Mutating a minibinder against a Chloroflexota recombinase family protein

The target is a recombinase family protein from a Chloroflexota bacterium, and the sequence used here may cover just one domain of it.

Target sequence: MQHAAIYVKEAAGYPEGENTQEHQTRECESYCNVHGLRITARYYDSAGCRQEFQQMMEDATKDAPPFDTIVVWKLRNFSWSLEETILCRDRLRANGVTLISTKESSAPR

The starting design is an 80-residue helical minibinder: QDPYAILRVLFMLVNSDMSLSEQLAILDILEEFPEDEDPALAREIREIRETATSAEEARRMVRRLANRFRAEIEERRRRQ

Modelled complex:
């Protein structure tokens, strides 16, 4: 029923701790598996690049998006800007797409 | 990251007529950004999310937090 896109952003410089592309991918896939989300799209950006992010936003805001959920490990992987994150979340929500950070799901439910 | 960005969002919530649900969605985003640099602020935001029961109550709680945080930032700047 619910379809997800995974967005992963390469950490600048040397990978440190848990912010590698491999770790982000595993966390997002685990989240989707646990919550019954079918992964239908994957978007990966290298450090300093935003091409896949821009493509994802275009896909997510057209009339029939191929997913209704975007999953990131942390919101900072989605955008470093708080204000951009809020604006993008509003655009996505207006088109029926939910932005989810796997870290925010650590709150009691 | 930028404390003034956080303040701008807090005051946006105070000055809006957003529903409780809309306010909580933004507070959820806001909670994650200071988690590493200012965990006390993140905890205060979480407290609002978990305890507010109406849009008006949430705005009052956010206003108190925004005013306190602005005063803290202004005090830090005066010491520089």
């Amino acid at each position: 029923m619910q379809h997800a896109a995974i967005y992963v952003k390469e950490a600048a410089g040397y990978p440190e701790g848990e912010n590698t592309q491999e770790h982000q991918t595993r966390e997002c896939e685990s989240y989707c598996n646990v919550h019954g989300l079918r992964i239908t799209a994957r978007y990966y950006d290298s450090a300093g690049c935003r091409q896949e992010f821009q493509q994802m936003m275009e896909d997510a805001t057209k009339d029939a998006p191929p997913f209704d959920t975007i999953v990131v490990w942390k919101l900072r992987n989605f955008s470093w800007s708080l204000e951009e994150t809020i604006l993008c979340r509003d655009r996505l929500r207006a088109n029926g797409v939910t932005l989810i950070s796997t870290k925010e799901s650590s709150a009691p439910r | 990251q930028d404390p003034y960005a956080i303040l701008r969002v807090l005051f946006m919530l105070v000055n809006s007529d957003m529903s409780l649900s809309e306010q909580l969605a933004i507070l959820d985003i806001l909670e994650e950004f200071p988690e590493d640099e200012d965990p006390a602020l993140a905890r205060e935001i979480r407290e609002i999310r978990e305890t507010a029961t109406s849009a008006e109550e949430a705005r009052r709680m956010v206003r108190r937090l925004a005013n306190r945080f602005r005063a803290e930032i202004e005090e830090r700047r005066r010491r520089q």

The site on the target includes the helical residues Leu75, Arg76, Leu82, Glu83, Thr85, Ile86 and Arg89, the strand residue Ser101, and nearby loops. The binder faces it mainly with helices 1 and 2. Every structure and effect on binding below is a model's prediction, presumably a reasonable guess, and none has been measured. Each mutant is made from the best design so far and compared with it.

Mutant 1. Leu30→Lys replaces a residue in binder helix 2 that packs against target Leu82. In the prediction, the change seems to hurt, and Leu30 stays. The model cannot place this mutant on the target with confidence. A likely reason is that a charged side chain makes a poor partner for a nonpolar leucine.

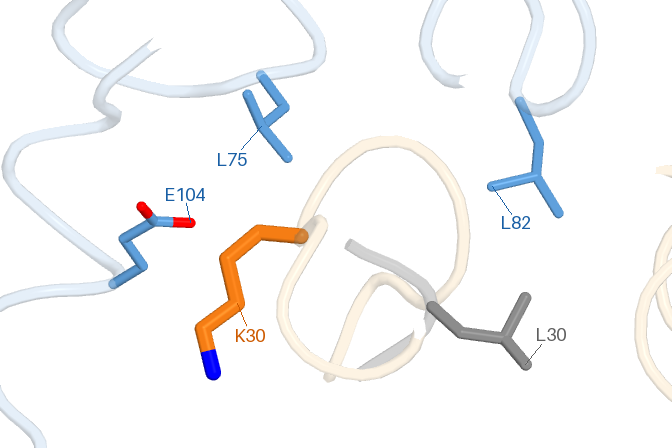
Leu30→Lys is shown with target Leu75, Leu82 and Glu104, with the old side chain in gray, the new one in orange and target residues in blue. The close-ups each come from a single predicted structure, whose polar contacts are dashed; the discussion ignores those that don't recur across predictions.

Mutant 2. Ile6→Leu and Arg8→His both lie in binder helix 1, where Ile6 grazes target Leu82 and Arg8 forms a salt bridge with target Glu83. Versus the best design so far, this mutant is predicted to be the weaker binder, and it is set aside. No reliable binding arrangement emerges. Histidine is shorter than arginine and mostly neutral, so it may give up the salt bridge, though either mutation could be responsible.

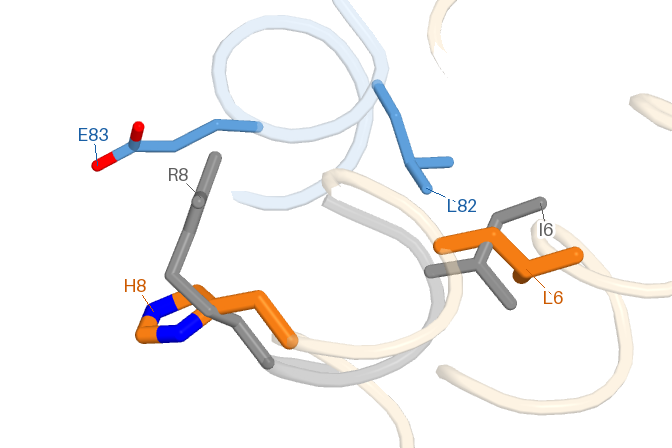
Ile6→Leu and Arg8→His are shown with target Leu82 and Glu83.

Mutant 3. Ala25→Gly and Ile29→Met alter binder helix 2. The backbone of Ala25 hydrogen-bonds to target Arg89, while Ile29 rests against target Leu75, Ile86 and Arg89. On this prediction, the pair would make binding much weaker, so neither is kept. The placement becomes uncertain. Glycine may loosen the helix, and flexible methionine may fit less snugly than isoleucine, but their effects cannot be separated.

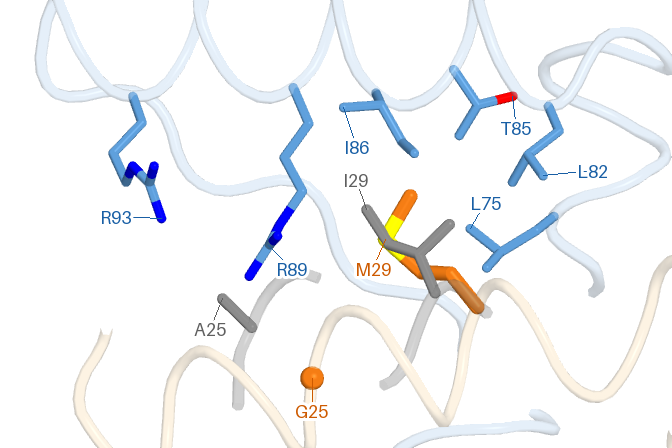
Ala25→Gly and Ile29→Met are shown with target residues including Leu75, Ile86 and Arg89.

Mutant 4. Glu32→Asp and Glu37→Ala change acidic residues in binder helix 2. Glu32 lies against target Leu75 and hydrogen-bonds to its backbone and to target Ser101; Glu37 forms a salt bridge with target Arg76. This mutant is one to drop, as it is predicted to bind worse. The model finds no convincing complex. Aspartate may be too short to reach glutamate's partners, and alanine cannot form a salt bridge, but this pair does not tell us which matters.

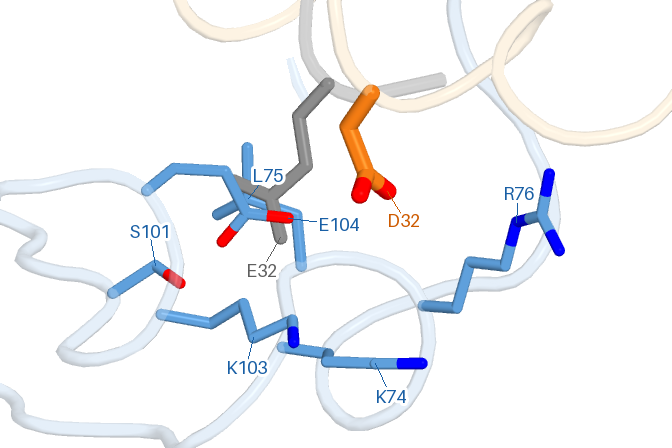
Glu32→Asp is shown with target residues including Leu75, Arg76 and Ser101.

Mutant 5. Ile29→Tyr changes only the binder residue nestled against target Leu75, Ile86 and Arg89. The predicted interface is likely far worse than that of the best design so far, and Ile29 remains. With no trustworthy placement to inspect, we can only infer that a bulky ring with a polar tip does not fit where the compact isoleucine sits.

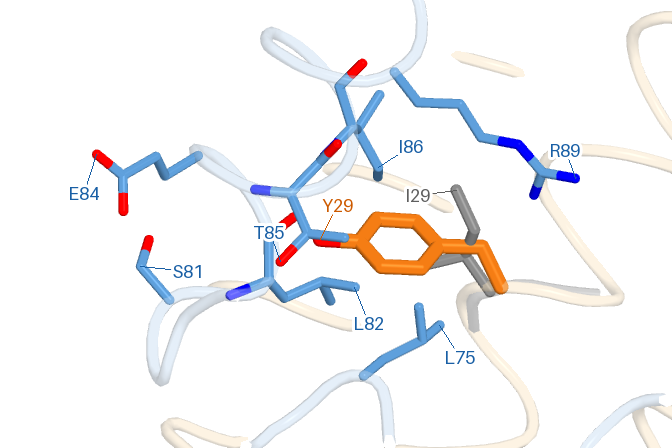
Ile29→Tyr is shown with target residues including Leu75, Ile86 and Arg89.

Mutant 6. Ala25→Ser adds a hydroxyl to the binder residue whose backbone bonds to target Arg89. The predicted affinity comes out ahead, and this mutant becomes the best design so far. Ser25 keeps the backbone bond and also hydrogen-bonds to Arg89 through its side chain. The gain probably comes from offering the arginine an acceptor with little added bulk.

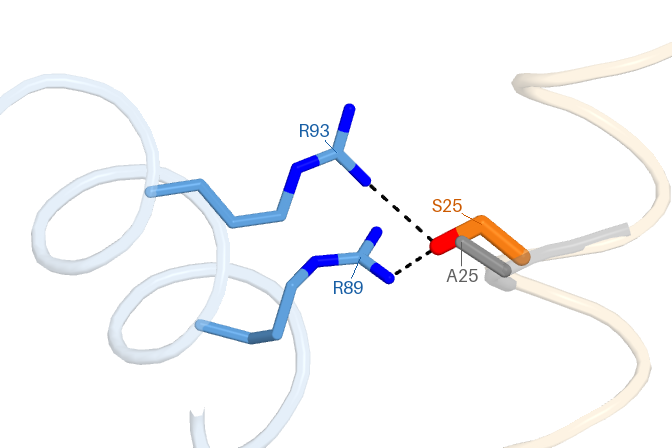
Ala25→Ser is shown with target Arg89 and Arg93.

Mutant 7. Glu31→Met and Glu32→Leu make neighbors in binder helix 2 nonpolar. Glu31 has no consistent target contact, whereas Glu32 engages target Leu75 and Ser101. The change seems to do next to nothing to predicted binding and is not adopted. Met31 brushes target Ser106, and Leu32 packs against target Leu75 and Glu104 without the old hydrogen bonds. Binder Leu24 and Arg49 gain contact with target Arg109, and binder Asp28 no longer sits near the like-charged target Glu104. However, binder Phe33 loses its contact with Leu75, and binder Glu37 its salt bridge. Gains and losses may roughly cancel.

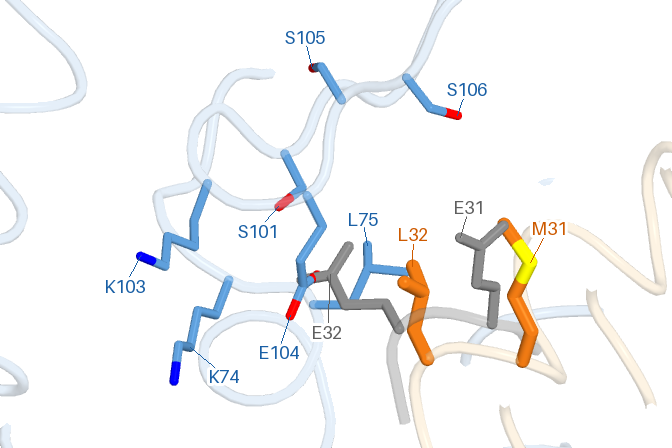
Glu31→Met and Glu32→Leu are shown with target residues including Leu75, Ser101, Glu104 and Ser106.

Mutant 8. Ile6→Val trims the helix 1 residue that lightly touches target Leu82. Versus the best design so far, the model makes this the weaker binder, so Ile6 stays. Val6 still grazes Leu82. Farther away, binder Glu22 loses both a salt bridge with target Arg93 and an unfavorable approach to target Asp90. The contacts do not clearly explain the result.

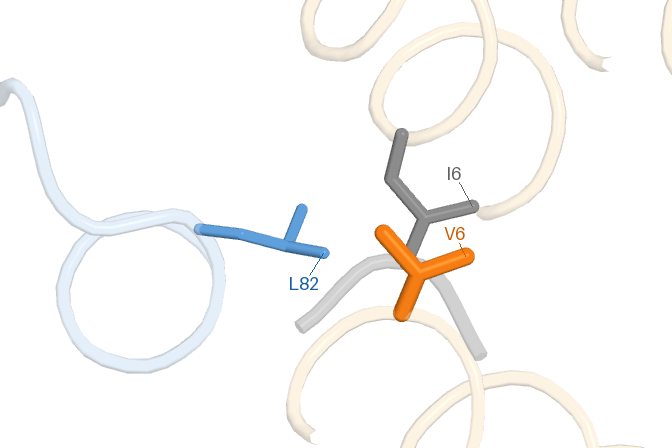
Ile6→Val is shown with target Leu82.

Mutant 9. Leu30→Ile swaps the binder residue lying against target Leu82 for its isomer. On this prediction, the swap would make binding stronger, and it is carried forward alongside Ser25. Ile30 packs against the same leucine, so the contacts alone do not explain the gain. Together with the lysine result, it suggests that the position needs a nonpolar side chain and that its shape matters too.

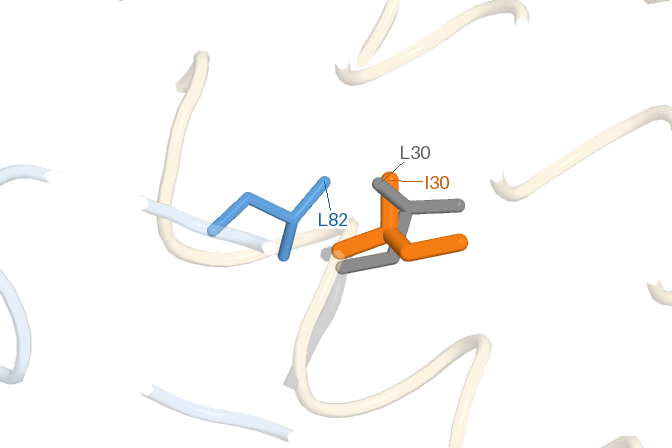
Leu30→Ile is shown with target Leu82.

Mutant 10. Glu37→Asp shortens the binder side chain that pairs with target Arg76. The prediction is no real gain and no real loss, and Glu37 is retained. Asp37 makes no lasting target contact, while binder Asp28 is no longer close to target Glu104. Either the salt bridge contributes little, or relief of that repulsion offsets its loss.

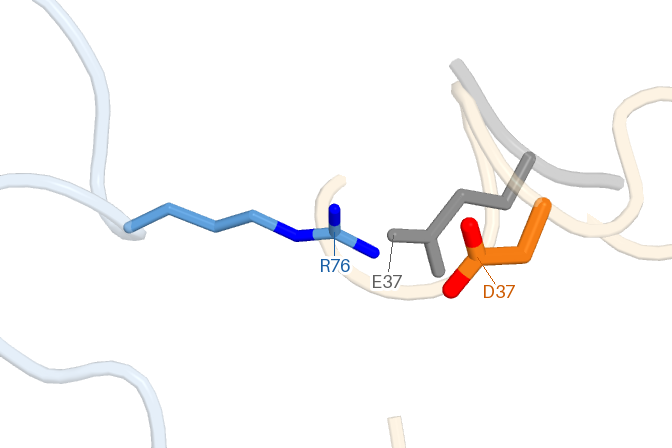
Glu37→Asp is shown with target Arg76.

Mutant 11. Glu32→Gly removes the binder side chain that reaches target Leu75 and Ser101. The modelled interface is likely far worse than that of the best design so far, and the mutation is discarded. Gly32 only skims target Arg76. The hydrogen bonds and packing are gone, and easing the repulsion between binder Asp28 and target Glu104 does not compensate. Since leucine is tolerated here in mutant 7, lost packing or a floppier helix may matter more than the hydrogen bonds alone.

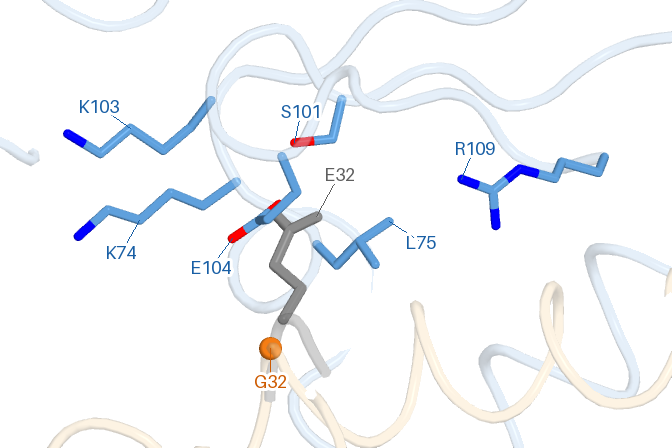
Glu32→Gly is shown with target residues including Leu75, Ser101 and Glu104.

Mutant 12. Ile29→Phe and Glu37→Gln alter the binder's packing against target Leu75, Ile86 and Arg89 and its salt bridge with target Arg76. The predicted affinity comes out far behind, and neither is kept. The model cannot settle on a dependable complex. Given the tyrosine result and the tolerance of Asp37, the ring at position 29 is the likelier cause, although it is not tested alone.

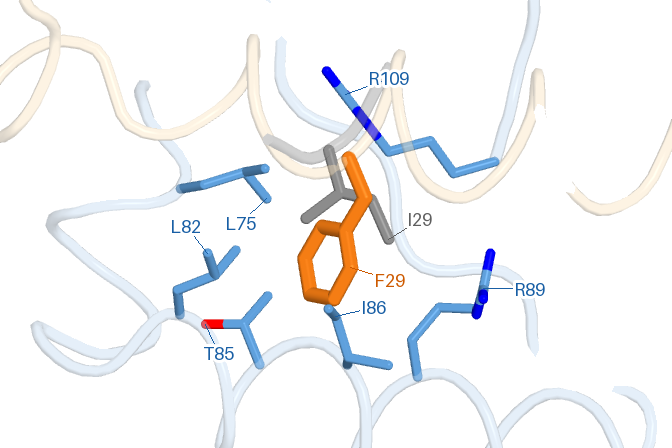
Ile29→Phe is shown with target residues including Leu75, Ile86 and Arg89.

Mutant 13. Arg8→Asp reverses the binder charge facing target Glu83, and Phe33→Trp enlarges a ring in binder helix 2. Phe33 packs against target Leu75, Ser81, Leu82 and Thr85, and its backbone hydrogen-bonds to target Arg76. The change seems to hurt predicted binding badly and is rejected. No confident placement results. Aspartate could repel Glu83, tryptophan could crowd its neighbors, or both.

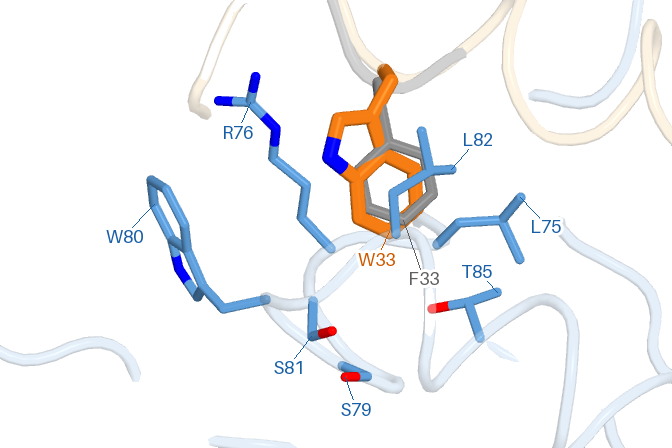
Phe33→Trp is shown with target residues including Leu75, Ser81, Leu82 and Thr85.

Mutant 14. Phe33→Met replaces that same binder ring, seated among target Leu75, Ser81, Leu82 and Thr85, with a flexible chain. Versus the best design so far, this mutant is expected to be a much weaker binder, so Phe33 stays. Its position on the target is unresolved. Being nonpolar is apparently not enough; the site probably favors the size and flat shape of phenylalanine.

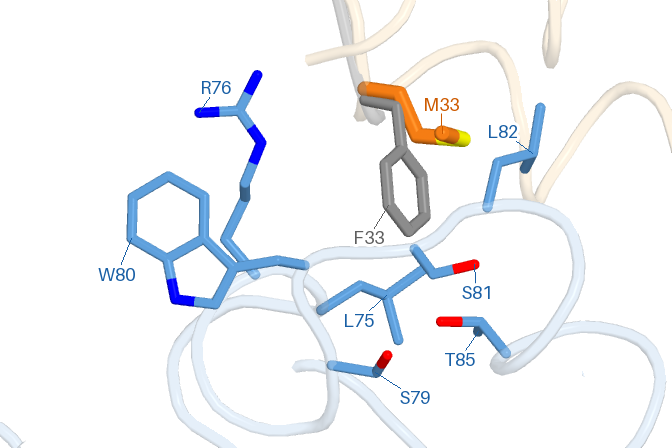
Phe33→Met is shown with target residues including Leu75, Ser81, Leu82 and Thr85.

Mutant 15. Glu31→Ile and Pro34→Val change residues in binder helix 2 that have no regular contact with the target. On this prediction, the pair would make binding much stronger, and both are carried forward. Neither new side chain makes steady target contact. Instead, binder Arg49 in helix 3 gains a hydrogen bond to the backbone of target Ala107, and the backbone of binder Ala52, in a loop, bonds to target Arg109. The effect is probably indirect: replacing proline restores a backbone amide and may reshape the helix. Still, neither mutation can be credited alone.

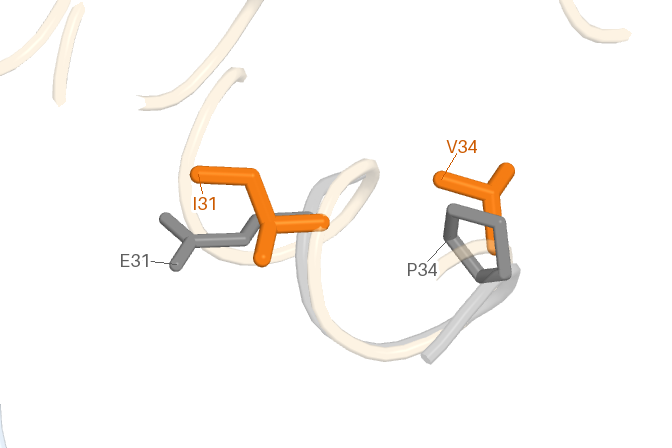
Glu31→Ile and Pro34→Val are shown, with no target residue close enough to be drawn.

Mutant 16. Val9→Met lengthens a residue in binder helix 1 that packs against target Leu82 and Ile86. This mutant is one to drop, with weaker predicted binding. Met9 keeps those contacts and also reaches target Glu83. Touching more of the target need not help, and the longer, flexible chain may simply fit less neatly than valine.

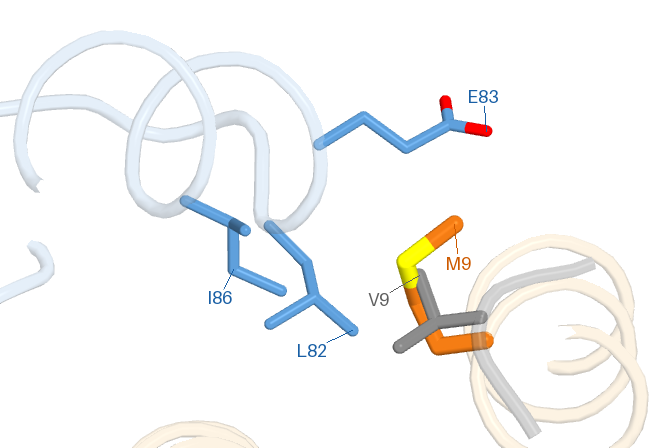
Val9→Met is shown with target Leu82, Glu83 and Ile86.

The best design overall is mutant 15, which carries Ala25→Ser, Leu30→Ile, Glu31→Ile and Pro34→Val. It is predicted to bind far better than the starting design, and its interface is modelled with confidence.

Final sequence: QDPYAILRVLFMLVNSDMSLSEQLSILDIIIEFVEDEDPALAREIREIRETATSAEEARRMVRRLANRFRAEIEERRRRQ

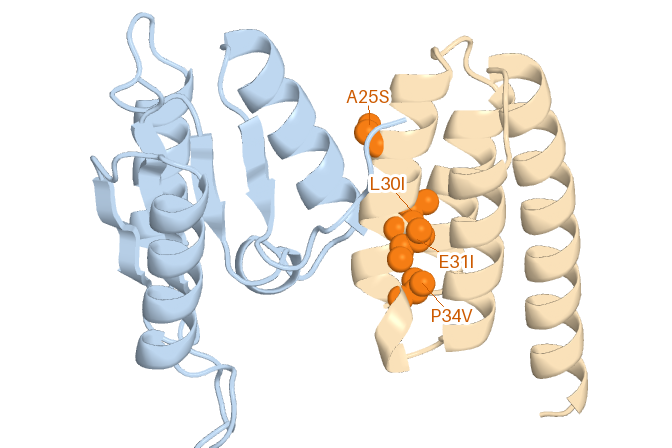
The whole final complex is shown with the target in pale blue, the binder in pale orange and the side chains that differ from the start as orange spheres.

The predictions favor a binder with closely fitted nonpolar side chains over target Leu75, Leu82 and Ile86: valine at binder position 9, isoleucine at 29 and 30, and phenylalanine at 33, with isoleucine retained at 6. Around this core, they favor serine at 25 to hydrogen-bond to target Arg89, and a side chain at 32 long enough to pack against target Leu75, such as glutamate. Binder Arg8 suits target Glu83, though it is never mutated alone, while the salt bridge from binder Glu37 appears dispensable. Binder Ile31 and Val34 are favored as a pair, apparently through indirect effects. The predictions argue against aromatic rings at binder position 29, lysine at 30, glycine at 32, valine at 6, and methionine at 9 or 33.